# A nanobody on the helices of ribosomal protein bS6

## The target and its site

The target is bS6, a protein of the small ribosomal subunit, here from a member of the Ignavibacteriota. The binder is a nanobody, a single antibody domain that meets its target mostly through three loops, CDR1, CDR2 and CDR3.

Target (bS6): MAINTYESVVIINAALEDPQVEQTVASIHENIKANGGEITDSEDWGRKRLAYAIQNAKSGYYYITRFNGSPSMITEFERILRLDENVIRYMTIALDKKALEYLKNAKKGQPESDEETGVQEESKKEVSNE

Starting nanobody: QVQLQESGGGLVQAGGSLRLSCAASGSIISSYVMGWYRQAPGKQRELVAVILGGNTDYADSVKGRFTISRDNAKNTVYLQMDSLRPEDTAVYYCNAYKKFSPVLKYWGQGTQVTVSS

Predicted structure:
């Protein structure tokens, strides 16, 4: 089985308090890992108003996870999402080469999320101080 | 370790109903993903219904006719099968696994359901 890169957009119940949202996010990560996936990226888009109501909800908490895995893991991954009471919608797609290329270029143009890691800053400082 | 024992199978006329039971022992099933699978002669085993907590999911072929439920006090999962058709004839298996440990799955021995036309 080939290894693909997937992107899964999960809409979480926005009425949950932040600790419950964090627990649901942790569950998504554990679901991926338990099924043999390797998480490569994530984006937390937060609470957003939905264009239309889903399961009587007018808002959702959007969380995006990208991961490497075989096609065989997706059935169980999505079954658990479907059975999660705190997940109101999900969509998982396989990323093709063009989509992966786009993500690499977008990250080069947006050096934001890793500023506080210090890795780039400490790497720049290390190179600068040499 | 979980042991599962199915019961309630048998012969029924098309349009009839049966209720399958799956008694579990060895562990409390309230935190397990519980399911019913079936296998007709010469076919692959297929998912029929699954339950985790208060949420359920069904194969398209049985939606609206079958209902999975759980009685945690009896450590038992049920499959109510209504409007039975001859194509529902199969051995029905109960299945359990912990959420996030999908490799370690427990199976029952199966119970035969035969739907006559």
């Amino acid at each position: 089985m080939a290894i693909n890169t997937y992107e899964s957009v999960v809409i979480i119940n926005a009425a949950l308090e932040d600790p419950q949202v964090e627990q649901t996010v942790a569950s998504i990560h554990e679901n991926i890992k338990a099924n043999g996936g390797e998480i490569t990226d994530s984006e937390d888009w937060g609470r957003k108003r939905l264009a239309y109501a889903i399961q009587n909800a007018k808002s959702g908490y959007y969380y995006i996870t990208r991961f490497n895995g075989s096609p065989s893991m997706i059935t169980e991954f999505e079954r658990i999402l479907r059975l999660d009471e705190n997940v109101i919608r999900y969509m998982t797609i396989a990323l093709d080469k063009k989509a992966l290329e786009y993500l690499k270029n977008a990250k080069k143009g947006q050096p934001e999320s890793d500023e506080e890691t210090g890795v780039q800053e400490e790497s720049k400082k290390e190179v600068s101080n040499e | 370790q979980v042991q599962l024992q199915e019961s309630g199978g048998g012969l029924v006329q098309a349009g009839g109903s049966l209720r399958l039971s799956c008694a579990a022992s060895g562990s409390i099933i309230s935190s397990y993903v519980m399911g019913w699978y079936r296998q007709a002669p010469g076919k692959q085993r297929e998912l029929v219904a699954v339950i985790l907590g208060g949420n359920t999911d069904y194969a398209d072929s049985v939606k609206g006719r079958f209902t999975i439920s759980r009685d945690n006090a009896k450590n038992t999962v049920y499959l109510q099968m209504d409007s039975l058709r001859p194509e529902d004839t199969a051995v029905y298996y109960c299945n359990a696994y912990k959420k996030f440990s999908p490799v370690l799955k427990y199976w029952g021995q199966g119970t035969q359901v035969t739907v006559s036309s």

The site is built from two helices and two loop stretches. One helix offers Ser27, Glu30, Asn31 and Ala34; the other offers Glu76, Arg79, Ile80, Arg82 and Leu83. Beside them lie the loop residues Asp84, Glu85 and Asn86, and the chain's C-terminal end, Val127 to Glu130. It is a mixed surface, with greasy spots at Ala34, Ile80 and Leu83, a pair of positive arginines, and several acids.

In the starting pose, the nanobody's CDR2 lay along the second helix and its CDR3 reached the first. Every structure and every effect described here comes from a prediction model, not from an experiment, and real binding may differ. Each variant is compared with the template, the best design up to that point.

## CDR3 against the two helices

The first variant was V50E + F100H. In the template, the binder's Val50, in CDR2, lay against target residues Arg79 and Leu83. Its Phe100, in CDR3, covered Ser27, Glu30, Asn31 and Ala34 on the first helix. The pair put an acid in place of a small greasy side chain and a more polar ring in place of a greasy one. It was expected to hurt, so the template stayed. The model could not place the variant reliably, so its new contacts are unknown. One plausible reason is that Glu50 brought a charge up against greasy Leu83, but the two mutations were not separated.

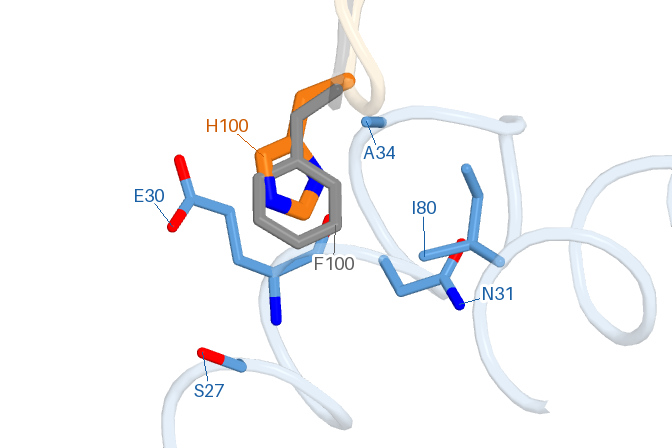
F100H, with the variant laid onto the earlier pose: old side chain in gray, new one in orange, and target residues including Ser27, Glu30, Asn31 and Ala34 in blue. Dashes in these pictures mark polar contacts in a single prediction; only those that persist from model to model count as bonds in the text.

Next came Y97F + F100S + V103S, all in CDR3. Tyr97 hydrogen-bonded to the target's Glu76 and lay against it, Phe100 still covered the first helix, and Val103 had no steady contact. The variant gave up a hydroxyl, a large aromatic ring and a greasy side chain. It was expected to help, and it became the new template. Phe97 now rested on Ile80, while Ser100 only brushed Ser27 and Glu30, and Ser103 lightly met Ala34. Elsewhere, the binder's Val33 gained contact with Ile80, and Leu47 and Asp57 with Arg79, while Lys99 let go of Ile80. A greasy ring on a greasy isoleucine is a sensible match, yet the three mutations came together and none can claim the gain.

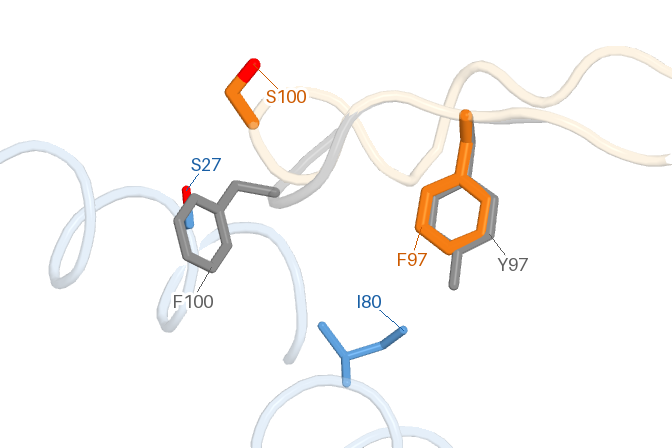
Y97F + F100S, with the old binder laid onto the new pose, near target residues Ser27 and Ile80.

## CDR2 along the second helix

L52I was a single, gentle-looking swap. Leu52, in CDR2, sat against the target's Leu83, and isoleucine is just as greasy and has the same number of atoms. Even so, it was expected to hurt badly, and the template was kept. No trustworthy pose came back for Ile52. Since size and greasiness barely changed, the likely culprit is the side chain's shape, which branches closer to the backbone.

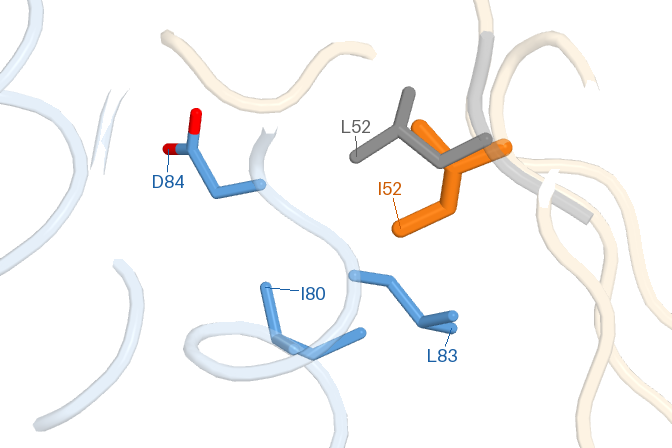
L52I, near target residues Ile80, Leu83 and Asp84.

G54K + T56Y changed two more CDR2 residues. Gly54 had no steady contact with the target, and Thr56 made only a glancing one with Leu83. The variant added a long positive side chain and a large aromatic one. It was expected to help, and it replaced the template. Tyr56 now reached Val127 and Ser128 near the target's C-terminal end, while Lys54 still held nothing steadily. Asp57 lost its packing against Arg79. The contacts point to the tyrosine's larger surface as the likelier source of the gain, though the lysine was never tested alone.

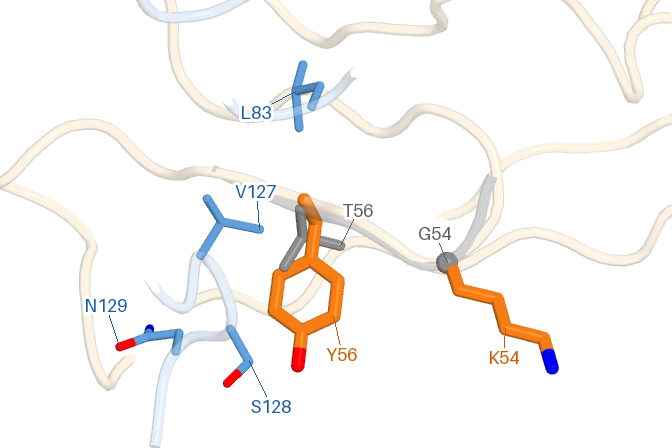
G54K + T56Y, with the old binder laid onto the new pose, near target residues Leu83, Val127, Ser128 and Asn129.

V50W + P102F enlarged two side chains at once. Val50 still lay against Arg79 and Leu83, and Pro102, in CDR3, now sat on Glu30 and Ala34 of the first helix. This variant was expected to hurt badly, and the template went on unchanged. The model offered no dependable placement for either new ring. Both may simply have been too bulky for their spots, but the pair leaves it open which one did the damage.

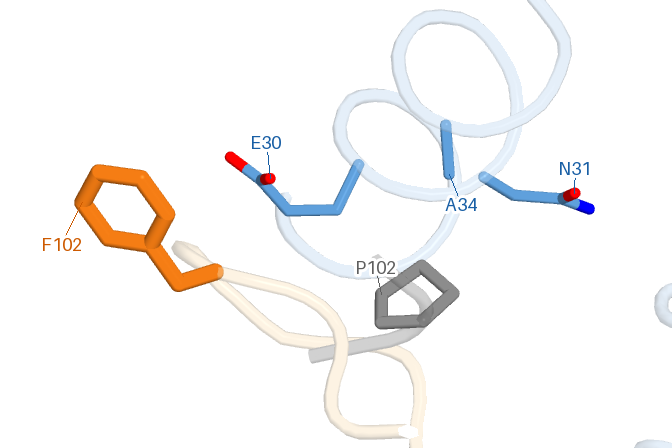
P102F, with the variant laid onto the earlier pose, near target residues Glu30, Asn31 and Ala34.

## Asp84, Leu83 and the first helix

K99Q altered one CDR3 residue. The binder's Lys99 lay against the target's Asp84 and formed a salt bridge with it. Glutamine is polar too, but uncharged. The swap was expected to hurt, and Lys99 stayed in the template. Gln99 kept a hydrogen bond to Asp84 and even touched Ile80, so contact was not lost outright. What went missing was the positive charge, which probably suits an acid better than a neutral amide does.

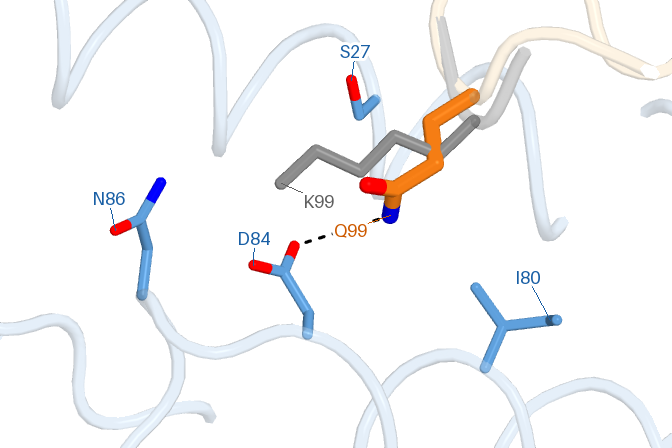
K99Q, near target residues Ser27, Ile80, Asp84 and Asn86.

N55V + P102G + S103M spanned CDR2 and CDR3. Asn55's side chain hydrogen-bonded to the backbone of Leu83 and lay against Leu83 and Val127; Pro102 sat on Glu30 and Ala34; Ser103 brushed Ala34. This variant was expected to hurt badly, and it was set aside. Its pose was too uncertain to read. Valine cannot make the hydrogen bond that asparagine's side chain made, which may be part of the cost, but the other two mutations could share the blame.

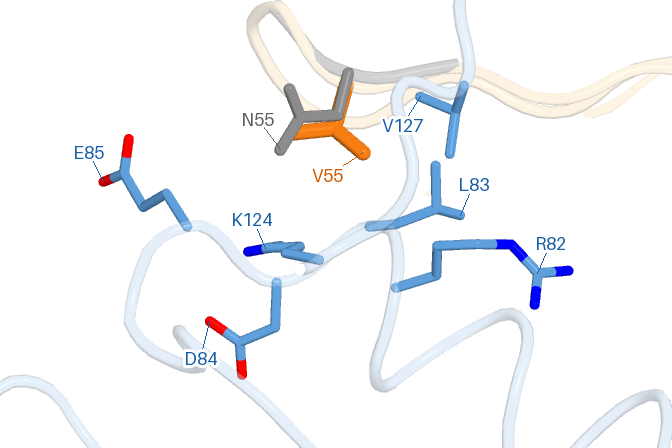
N55V, with the variant laid onto the earlier pose, near target residues including Leu83, Glu85 and Val127.

D57F + P102Y put aromatic rings at two sites. Asp57, in CDR2, formed salt bridges with the target's Arg79 and Arg82, and Pro102 held its place on the first helix. The change was expected to hurt badly, and the template was retained. Again, no contacts could be assigned with confidence. Phenylalanine has no charge to offer two arginines, a likely loss, although the tyrosine at 102 may also have contributed.

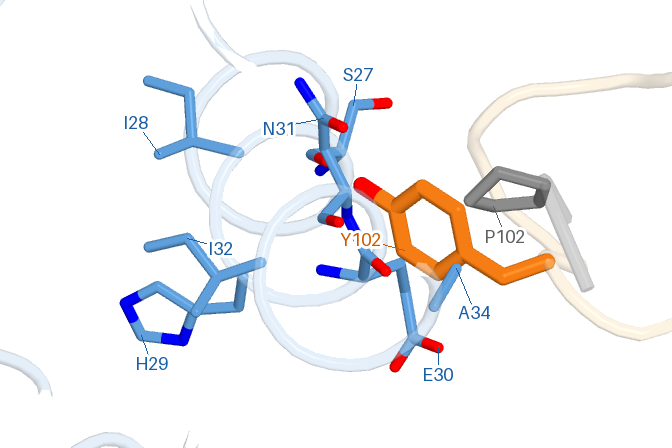
P102Y, with the variant laid onto the earlier pose, near first-helix target residues including Glu30, Asn31 and Ala34.

## Around the edges of the loops

V33L + Y58T + S103T touched all three regions. Val33, in CDR1, made light contact with Ile80; Tyr58, next to CDR2's contact residues, had no steady contact; Ser103 grazed Ala34. The variant was expected to hurt badly, and nothing from it was carried forward. The model did not settle on a pose. With such slight contacts at the outset, the interface does not explain so large a drop.

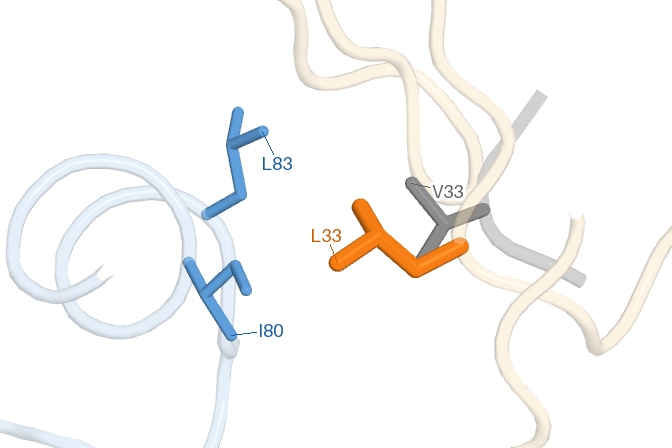
V33L, near target residues Ile80 and Leu83.

L52V + N55D + P102T returned to three contact positions. Leu52 met Leu83, Asn55 bonded to the Leu83 backbone and lay against Leu83 and Val127, and Pro102 covered Glu30 and Ala34. It was expected to hurt badly, leaving the template in place. The new side chains could not be located reliably. The shorter, branched Val52 is a fair suspect, since isoleucine there was expected to hurt on its own, but the trio was not untangled.

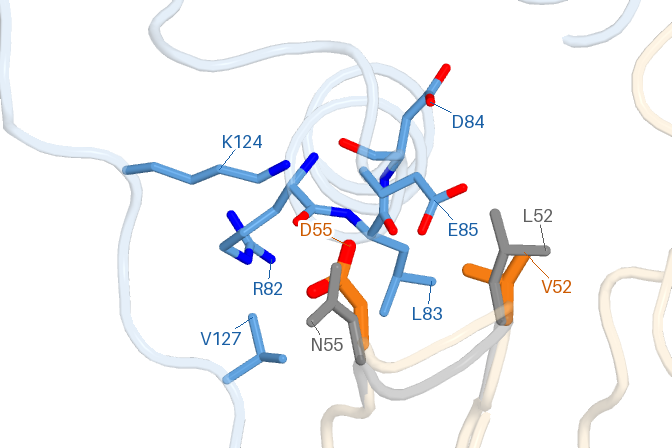
L52V + N55D, with the variant laid onto the earlier pose, near target residues including Leu83, Glu85 and Val127.

Y56I + P102S replaced an aromatic ring with a smaller greasy side chain and a proline with a small polar one. Tyr56 lay against Val127 and Ser128, and Pro102 against Glu30 and Ala34. This pair, too, was expected to hurt badly, and the template did not change. No firm pose emerged. Isoleucine lacks tyrosine's ring and hydroxyl, and serine offers less greasy surface than proline; either loss could matter.

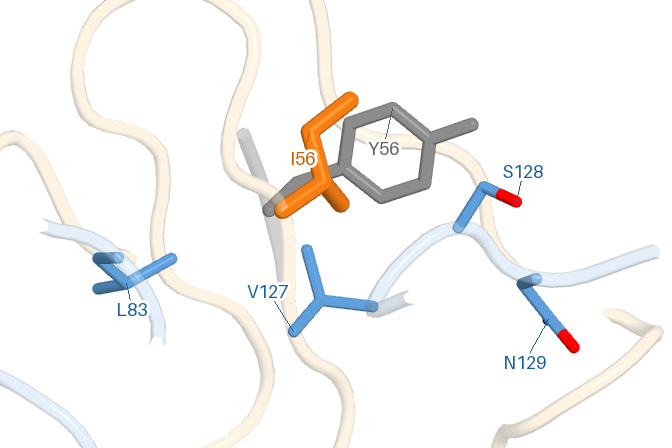
Y56I, with the variant laid onto the earlier pose, near target residues Leu83, Val127, Ser128 and Asn129.

## The arginine pair and the C-terminal end

D57E kept the negative charge and lengthened the side chain by one carbon. Asp57 was already paired with Arg79 and Arg82. The mutation was expected to help, and Glu57 entered the template. It formed salt bridges with the same two arginines, so the listed contacts do not explain the gain. The extra reach may let the acid sit more comfortably between them.

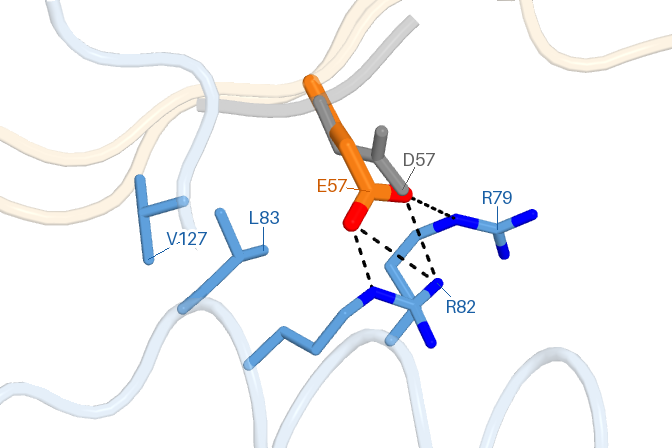
D57E, near target residues Arg79, Arg82, Leu83 and Val127.

L52K brought a long, charged side chain to the position facing Leu83, where Leu52 made greasy contact. It was expected to hurt badly, and Leu52 remained. The pose was not reliable enough to show where the lysine went. A positive charge is a poor partner for a greasy leucine, which probably outweighed any attraction to nearby Asp84.

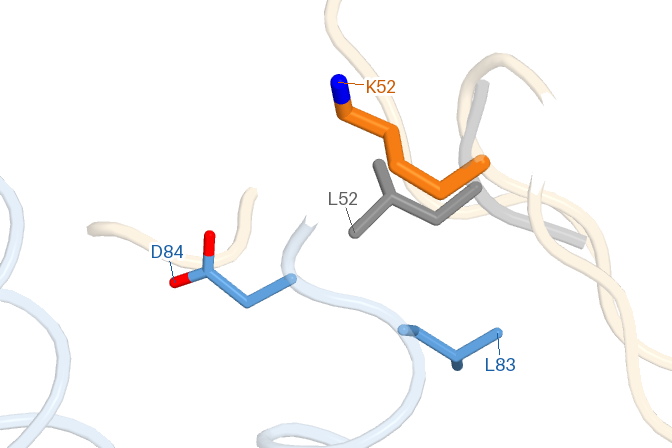
L52K, near target residues Leu83 and Asp84.

Y56T + E57D restored the starting residues at two neighboring CDR2 positions. In the current template, Tyr56 lay against Asn129, and Glu57 bridged Arg79 and Arg82. The double change was expected to hurt, and the template held. Thr56 fell back to a faint touch on Leu83, while Asp57 kept both salt bridges and also lay against Arg79. The smaller threonine's lost surface is a reasonable explanation, though the shorter acid may have played a part.

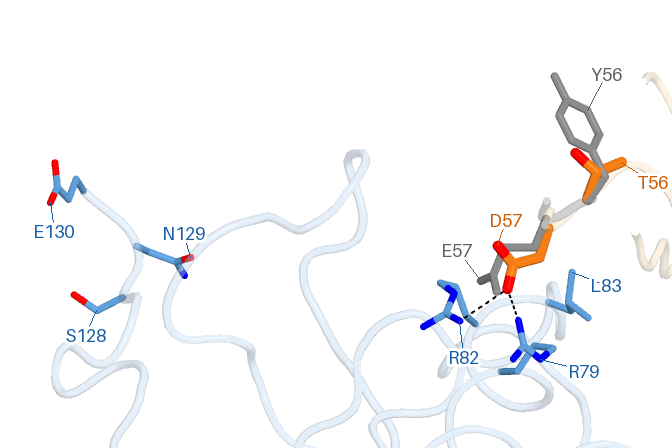
Y56T + E57D, near target residues including Arg79, Arg82, Ser128 and Asn129.

## The outer part of CDR1

I28S exchanged a greasy CDR1 residue for a small polar one. Ile28 had no steady contact with the target. The mutation was expected to make little difference either way, and the template was left as it was. Ser28 had no steady contact either, which fits a position lying away from the interface.

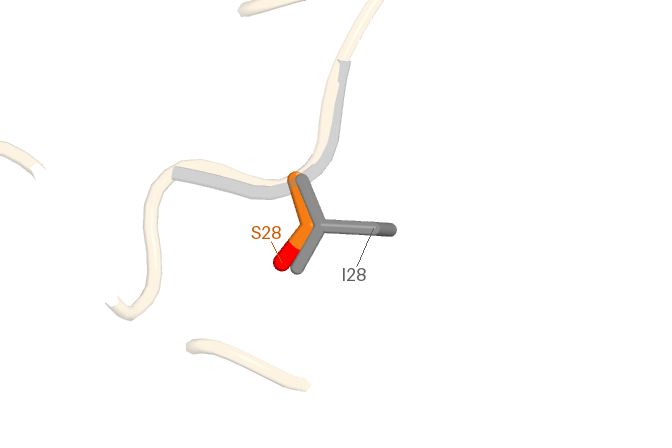
I28S, at a position with no target residue close enough to be drawn.

The best design overall is therefore the template set by D57E, which also carries Y97F, F100S, V103S, G54K and T56Y. It is predicted to be far better than the starting nanobody, with moderate confidence in its modelled interface.

Final nanobody: QVQLQESGGGLVQAGGSLRLSCAASGSIISSYVMGWYRQAPGKQRELVAVILGKNYEYADSVKGRFTISRDNAKNTVYLQMDSLRPEDTAVYYCNAFKKSSPSLKYWGQGTQVTVSS

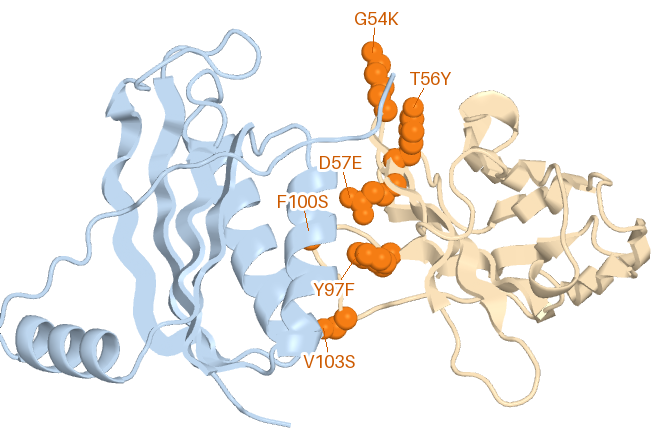
The whole final complex, with the target in pale blue, the binder in pale orange, and the side chains that differ from the start as orange spheres.

## What this target wants from a binder

The predictions favor a CDR2 that fits the second helix closely. Position 52 gives the clearest lesson: keep leucine against Leu83, because isoleucine and lysine were each expected to hurt badly on their own. Position 57 wants an acid for Arg79 and Arg82, with glutamate favored over aspartate. Position 99 wants a positive charge facing Asp84; a neutral amide was expected to be worse.

Other lessons are softer, because the mutations came in groups. Tyrosine at 56 looks useful near the C-terminal end, and asparagine at 55 and valine at 50 look worth keeping. Proline at 102 sat in the template through every failed replacement, large or small, but was never tested alone. Phenylalanine at 97 suits Ile80, and serine at 100 was accepted in the same favorable group, so a large ring on the first helix does not seem essential.

What to avoid, on these predictions, is reshaping the contact with Leu83, removing the charges that face the arginines or Asp84, and changing several contact residues at once. Position 28 appears free to vary, with little expected in return.